The target is a VOC domain-containing protein from the Terrabacteria group. Its site combines beta strands and neighbouring loops, with hydrophobic side chains, several glycines and scattered charges.

Target sequence: MSRATRITHVATVGIRVADQRKATEFYVGELGFEVRRDVPFGGGRWIEVAPPGATTTVALVPEGVPGGIRLATRDADADHADLRARGVDADAEVLRTGPGVPHMFAVRDPDGNDLIVVESS

The binder is a nanobody, starting from this sequence: QWQLVESGGGLVQAGGSLRLSCTASGFTFSNLEVGWYRQTAGNEREWVAFITSGGSTNYADSVKGRFTISRDNAKNTVYLQMNSLKPEDTAVYYCATYFLRLQVGVSWGQGTPVTVSS

Predicted complex (target, then binder):
Amino acid sequence: MSRATRITHVATVGIRVADQRKATEFYVGELGFEVRRDVPFGGGRWIEVAPPGATTTVALVPEGVPGGIRLATRDADADHADLRARGVDADAEVLRTGPGVPHMFAVRDPDGNDLIVVESS
Amino acid sequence: QWQLVESGGGLVQAGGSLRLSCTASGFTFSNLEVGWYRQTAGNEREWVAFITSGGSTNYADSVKGRFTISRDNAKNTVYLQMNSLKPEDTAVYYCATYFLRLQVGVSWGQGTPVTVSS
Repeated sequence: MSRATRITHVATVGIRVADQRKATEFYVGELGFEVRRDVPFGGGRWIEVAPPGATTTVALVPEGVPGGIRLATRDADADHADLRARGVDADAEVLRTGPGVPHMFAVRDPDGNDLIVVESS
Repeated sequence: QWQLVESGGGLVQAGGSLRLSCTASGFTFSNLEVGWYRQTAGNEREWVAFITSGGSTNYADSVKGRFTISRDNAKNTVYLQMNSLKPEDTAVYYCATYFLRLQVGVSWGQGTPVTVSS
């Protein structure tokens, strides 16, 4: 039986927020999530929150940064080749920038939503 | 190998000007977003300015009105024009590029030091 992809789980779900501080206060204070990541990004911050123990995170995506869903794969290059061969609307190339940055590419679903396929260790 | 090279830093008196450059090699800036950051010893990097692939700009409040970011896609280069420099602008300046649709940013350069004397 052929494997469709090597995607193992949804890594991150992006939610567009107007005010990252207010959103963080809601997810942490009202829903009991914890901050999993809070780093400089572009002209602002990249913030991810999740319930304690959860693998999948919610990214609090600021205005001006595209939202989307990050899908974890065991092998981004193999998935890219297979998806391109099937005629899926995937980026022409896998991003391979060097150590510390996982291989990744985007695909479009039939409605034009971006899905980011990112290699996980 | 993909590289970002920052240049143009130096020593300048308060009130003076410098122009920093960030040149990419091994890849093309023209469809990418670029940011400038600065760092003083013992502190985290501070965002300074950002330019989109379409040319829209944004600045940290501490530099707004004094600094201008621009791009020259033909030279694969982004500039930071720094006017009315203050001693608090003293830092090592780094550029970073962003693949926003992939939600990832990368920086490979060594930075360019700027010292503003009072």

All structures and binding effects described here are computed predictions rather than laboratory observations. Residues are numbered sequentially along each chain, not by an antibody scheme. Each variant is made from, and compared with, the best design so far, called the incumbent.

## Tyr98Met and Gln103Leu

Do Tyr98Met and Gln103Leu, both in the binder's CDR3 loop, hurt binding?

Result: Yes, predicted binding falls sharply. In the incumbent, Tyr98 rests against target Phe41 and Gly42, while Gln103 touches target Trp46 and Ile116 and hydrogen-bonds to the backbone of Pro66. The variant has no reliable pose. Losing either the ring or the amide could be responsible.

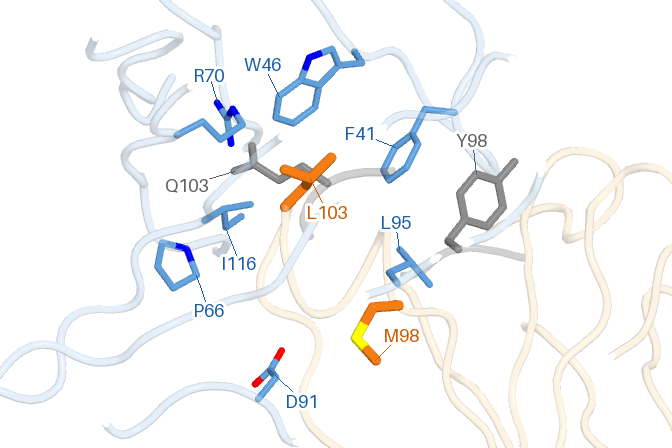
Tyr98Met and Gln103Leu, with old side chains gray, new ones orange, and target residues including Phe41, Trp46 and Pro66 blue. Dashes in these pictures mark polar contacts in a single prediction; a bond that most other predictions lack is treated as absent in the text.

## Leu102Ile

Does Leu102Ile, in CDR3, strengthen or weaken the complex?

Result: It greatly weakens the modelled complex. Binder Leu102 nestles among target Leu95, Met104, Phe105, Ala106 and Ile116, and its backbone hydrogen-bonds to Arg70. Isoleucine is similarly hydrophobic but branches closer to the backbone, which may spoil the fit, although the variant's placement is too uncertain to confirm this.

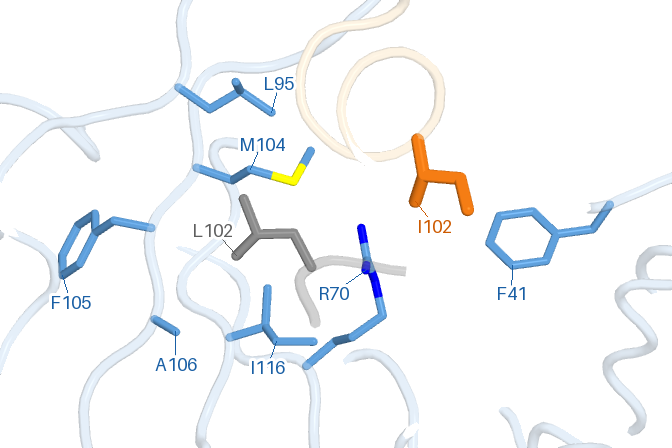
Leu102Ile overlaid on the incumbent's pose, with target Arg70, Leu95, Met104 and Ile116.

## Phe99Trp and Leu102Asn

Are Phe99Trp and Leu102Asn worth making in CDR3?

Result: Probably not; a large loss of binding is predicted. Binder Phe99 ordinarily leans on target Leu95. Tryptophan enlarges that ring, while asparagine brings a polar amide to the leucine's hydrophobic seat. No dependable pose emerges, and the two effects cannot be separated.

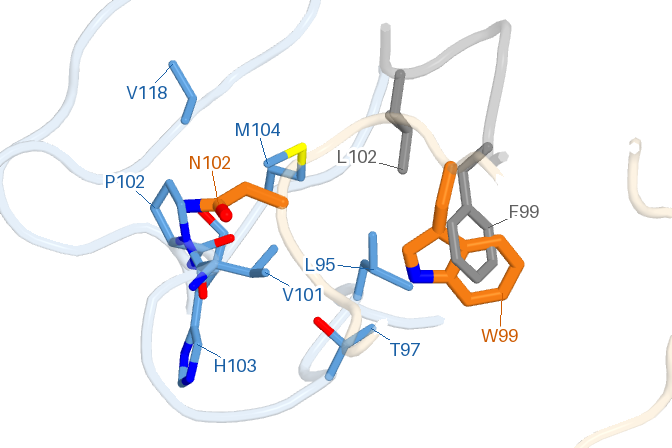
Phe99Trp and Leu102Asn overlaid on the incumbent's pose, with target Leu95, Thr97 and Met104.

## Phe50Val

Does Phe50Val, in CDR2, hurt binding?

Result: Yes, binding is predicted to weaken. Binder Phe50 lies against target Gly42, where the lack of a side chain lets a flat ring approach the backbone. Valine may be too short to cover that surface, though the variant cannot be placed with confidence.

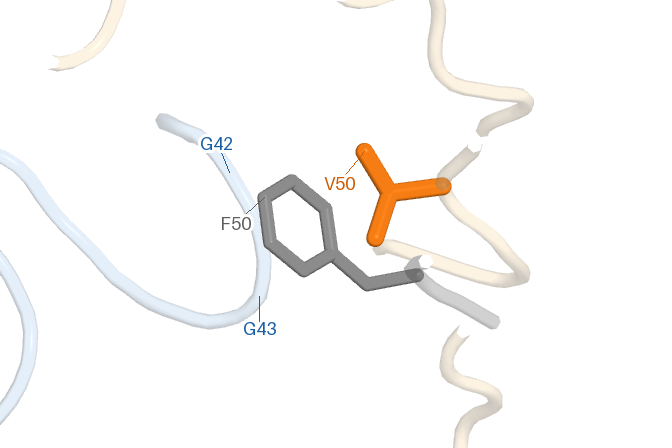
Phe50Val with target Gly42 and Gly43.

## Arg101Lys and Val104Ala

Do the CDR3 substitutions Arg101Lys and Val104Ala strengthen or weaken the complex?

Result: They weaken it in the prediction. Binder Arg101 forms salt bridges with target Asp91 and Asp114, close to the like-charged Arg108, and binder Val104 touches target Met104. Lysine keeps the charge but lacks arginine's broad hydrogen-bonding tip, and alanine offers less hydrophobic surface. Either might matter; the new contacts are uncertain.

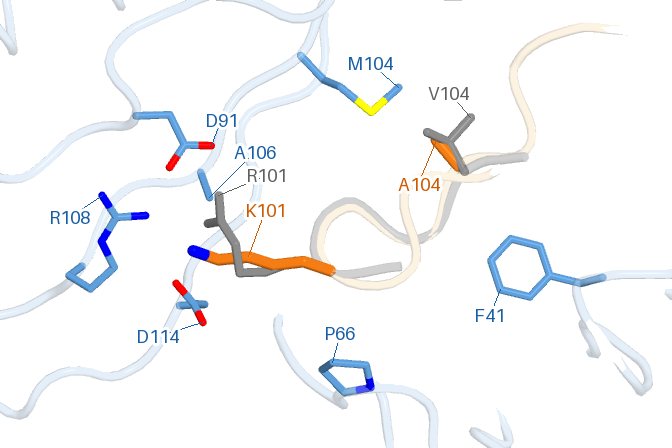
Arg101Lys and Val104Ala with target Asp91, Met104, Arg108 and Asp114.

## Gly105Lys

What about Gly105Lys in CDR3: is it worth making?

Result: Probably, yes. A gain in binding is predicted, and this variant becomes the incumbent. Glycine only grazes target Phe41, whereas lysine lies against it, and binder Tyr98 gains a hydrogen bond to the backbone of target Gly42. Lysine's long hydrocarbon stem can cover an aromatic ring, which plausibly contributes.

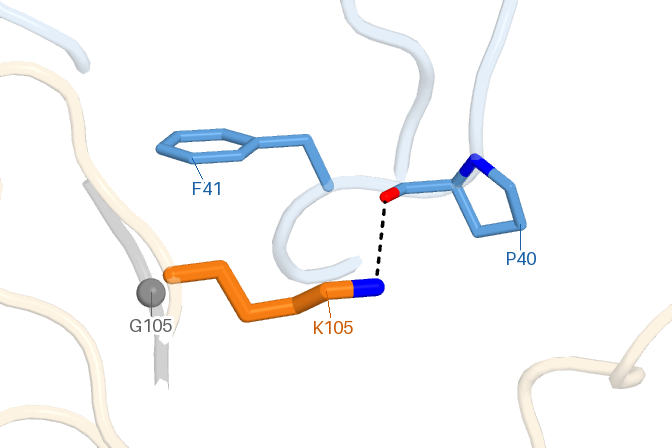
Gly105Lys with target Pro40 and Phe41.

## Phe99Tyr

Does Phe99Tyr hurt the new incumbent's binding?

Result: No, predicted binding is essentially unchanged, and the incumbent stays. Binder Phe99 now touches target Leu95 and Thr97. Tyrosine keeps only the Leu95 contact, while the binder's framework Trp2 gains a backbone-to-backbone hydrogen bond with target Thr97. These small shifts may offset each other.

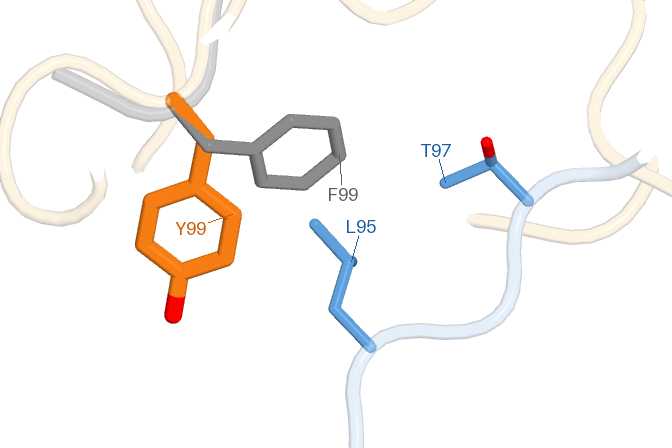
Phe99Tyr with target Leu95 and Thr97.

## Tyr98Ala and Arg101Phe

Do Tyr98Ala and Arg101Phe strengthen or weaken the complex?

Result: They are predicted to weaken it severely. Alanine removes the ring that meets target Phe41 and Gly42, and phenylalanine cannot sustain the salt bridge to target Asp91. Both are plausible costs, but they arrive together and leave no trustworthy pose to examine.

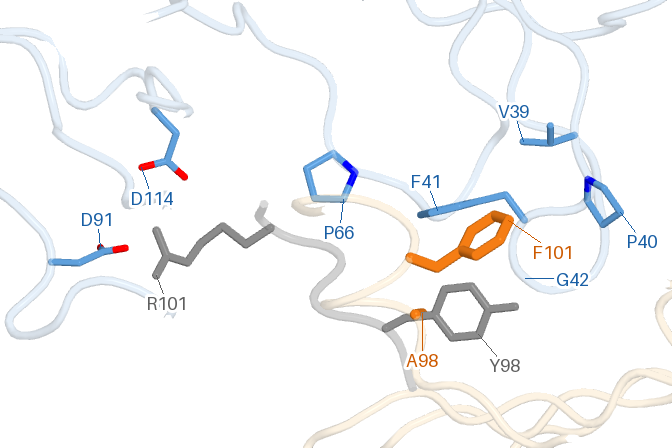
Tyr98Ala and Arg101Phe overlaid on the incumbent's pose, with target Phe41, Gly42 and Asp91.

## Leu102Pro

Would Leu102Pro be worthwhile?

Result: Probably not; binding is expected to drop steeply. Proline lacks leucine's reach toward target Leu95, Met104 and Ile116. It also restricts the backbone and removes its amide hydrogen at a position that bonds to target Arg70. With the bound arrangement unresolved, both poorer packing and a distorted loop remain possible.

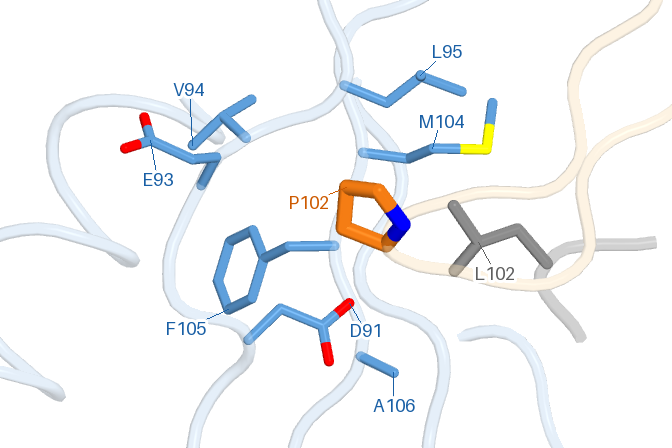
Leu102Pro overlaid on the incumbent's pose, with target Leu95, Met104, Phe105 and Ala106.

## Tyr98Phe

Does Tyr98Phe hurt binding?

Result: No, it improves predicted binding and joins Lys105 in the incumbent. The ring still meets target Phe41 and Gly42, although removing the hydroxyl ends the hydrogen bond to Gly42. Perhaps that bond does not repay the cost of taking the hydroxyl out of water. Binder Trp2 also gains a backbone bond to target Thr97, but the same bond accompanies Phe99Tyr without a net benefit.

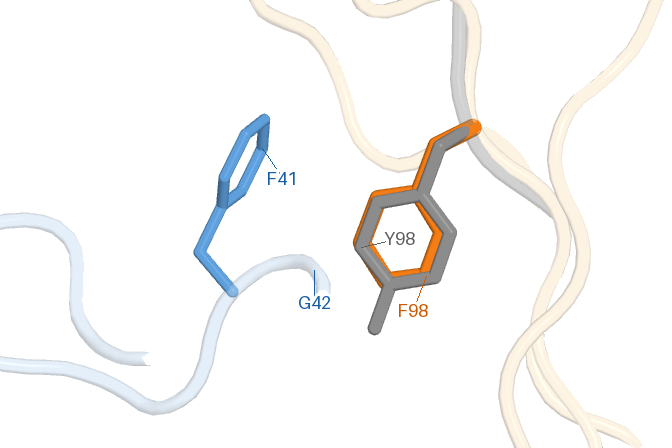
Tyr98Phe with target Phe41 and Gly42.

## Phe50Gln

Does Phe50Gln strengthen or weaken the complex?

Result: It weakens the computed complex greatly. Glutamine keeps the contact with target Gly42 and even adds a hydrogen bond to the backbone of Gly43, so the contacts alone do not explain the loss. Together with Phe50Val, this suggests that the glycine-rich loop prefers a broad aromatic face.

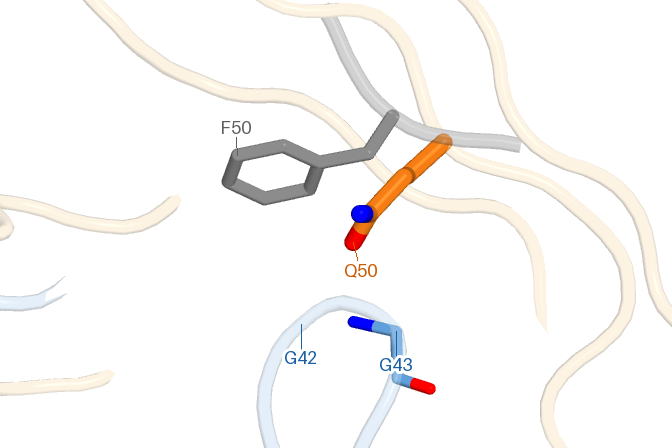
Phe50Gln with target Gly42 and Gly43.

## Leu102Arg and Gln103His

Is it worth combining Leu102Arg with Gln103His?

Result: Probably not; much weaker binding is predicted. Arginine brings a charge to the position facing the target's hydrophobic patch. Histidine replaces a flexible glutamine that now touches target Trp46, Arg70 and Ile116 and bonds to Pro66. Either could disturb the fit, and no clear binding arrangement is found.

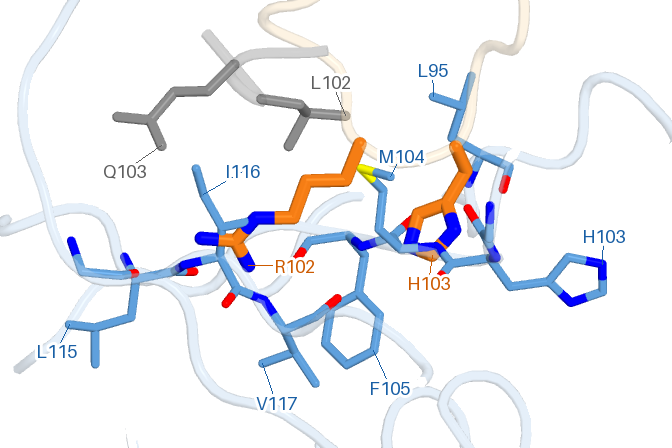
Leu102Arg and Gln103His overlaid on the incumbent's pose, with target Leu95, Met104, Phe105 and Ile116.

## Gln103Asn and Val106Asn

Do Gln103Asn and Val106Asn, both in CDR3, hurt binding?

Result: Yes, the predicted loss is large. At binder position 103, an amide on a chain one carbon shorter may no longer reach the backbone of target Pro66. At 106, a polar group replaces the valine resting on target Thr97. The pose is uncertain, and neither substitution can be blamed alone.

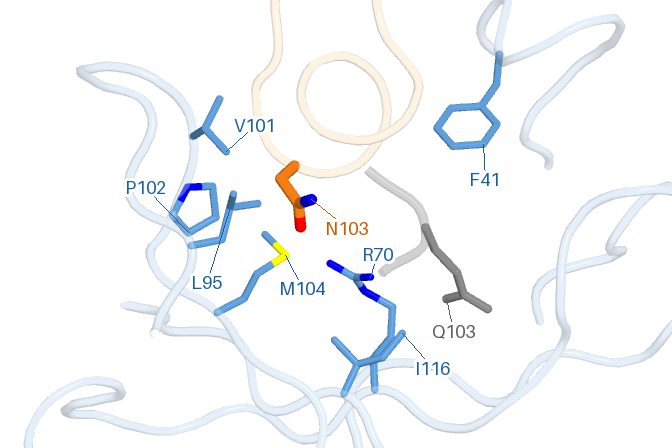
Gln103Asn overlaid on the incumbent's pose, with target Phe41, Arg70 and Ile116.

## Leu102Gln

Does Leu102Gln strengthen or weaken the complex?

Result: The modelled complex is far weaker. Glutamine is roughly leucine's size, but its polar tip seems ill suited to target Leu95, Met104, Ala106 and Ile116, and the variant finds no convincing pose. Since isoleucine and proline also fare badly, this position appears to need both leucine's shape and its hydrophobicity.

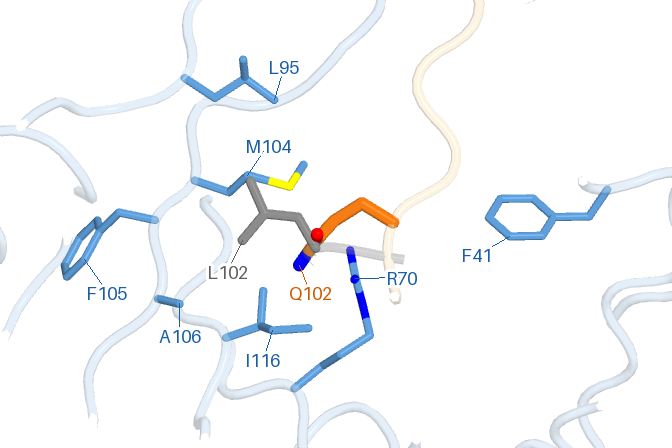
Leu102Gln overlaid on the incumbent's pose, with target Leu95, Met104, Ala106 and Ile116.

## Val104Met

Is Val104Met worth making in the binder?

Result: Probably not; binding is predicted to fall. Valine touches the target's Met104, and the binder's new methionine keeps that contact while also reaching target Leu95. The contacts do not account for the decline, though holding a longer, more flexible chain in place may carry a cost.

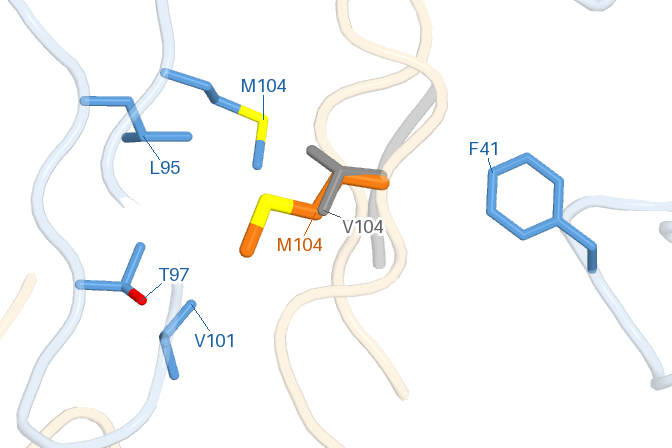
Binder Val104Met with target Leu95, Thr97, Val101 and Met104.

## Phe99Tyr beside Phe98

Does Phe99Tyr hurt binding now that its binder neighbour is Phe98?

Result: No, expected binding is about the same, and Phe99 stays. Either ring rests on target Leu95, and the hydroxyl gains no partner on the target. The shared ring seems to be what this position contributes.

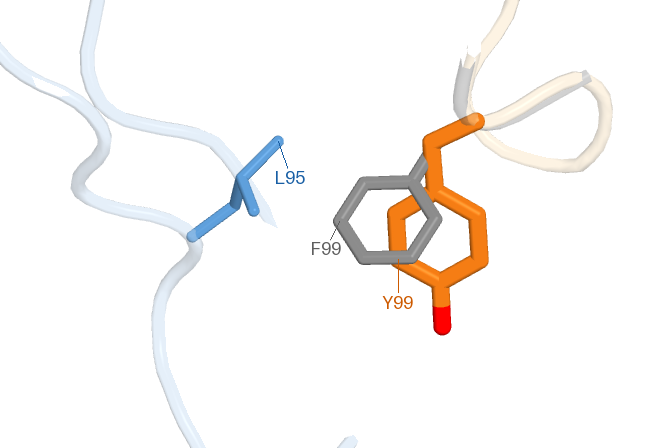
Phe99Tyr with target Leu95.

## Val34Asn and Thr52Tyr

Do Val34Asn in CDR1 and Thr52Tyr in CDR2 strengthen or weaken the complex?

Result: They strengthen the predicted complex, and both are kept. Binder position 34 makes no lasting target contact before or after. Thr52 makes none either, but the larger Tyr52 reaches target Gly64. Another ring against a glycine is an appealing explanation, yet neither substitution is tested alone, and Asn34 could act indirectly.

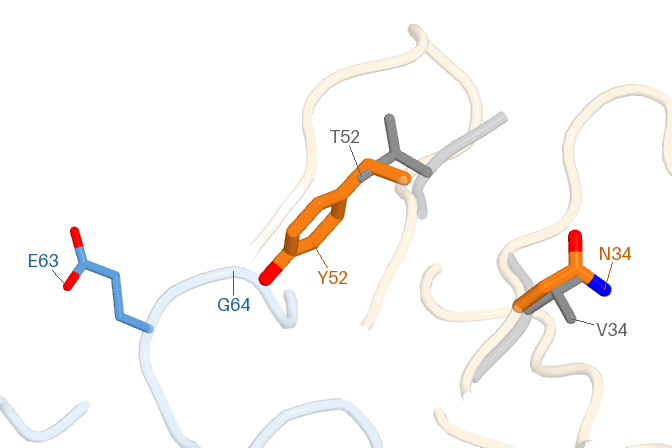
Val34Asn and Thr52Tyr with target Glu63 and Gly64.

## What the target wants

The best design carries Val34Asn, Thr52Tyr, Tyr98Phe and Gly105Lys. It is predicted to bind far better than the starting design, with a confidently modelled interface.

Final sequence: QWQLVESGGGLVQAGGSLRLSCTASGFTFSNLENGWYRQTAGNEREWVAFIYSGGSTNYADSVKGRFTISRDNAKNTVYLQMNSLKPEDTAVYYCATFFLRLQVKVSWGQGTPVTVSS

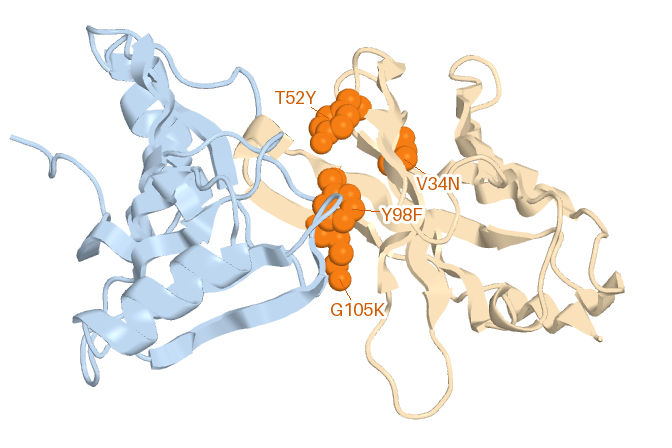
The whole final complex, with the target pale blue, the binder pale orange and the side chains that differ from the start as orange spheres.

The predictions favor an interface centred on the binder's CDR3. Position 102 calls for leucine, seated among target Leu95, Met104, Phe105, Ala106 and Ile116 with its backbone bonded to Arg70. Beside it, binder Gln103 reaches the backbone of target Pro66, binder Arg101 pairs with target Asp91, and binder Val106 meets target Thr97, though the case for keeping these three rests on paired substitutions. Valine is preferred to methionine at binder position 104, while position 99 accepts phenylalanine or tyrosine against target Leu95.

The predictions also favor aromatic rings against the target's glycines: binder Phe50 and Phe98 on Gly42, and possibly Tyr52, introduced with Asn34, on Gly64. Lysine is favored over glycine at binder position 105, although its contact with target Phe41 does not persist in the final model. The binder's framework residues Trp2, Tyr37, Glu44 and Trp47 also meet the target, with Glu44 forming a salt bridge to target Arg45, but their preferences are untested.

The changes to avoid, by these predictions, are polar or differently shaped side chains at binder position 102, removal of the ring at 50, and combinations that strip the ring from 98 or replace Arg101 or Gln103. Along the target's Gly42 loop, a well-placed nonpolar ring appears to be worth more than an added hydrogen bond.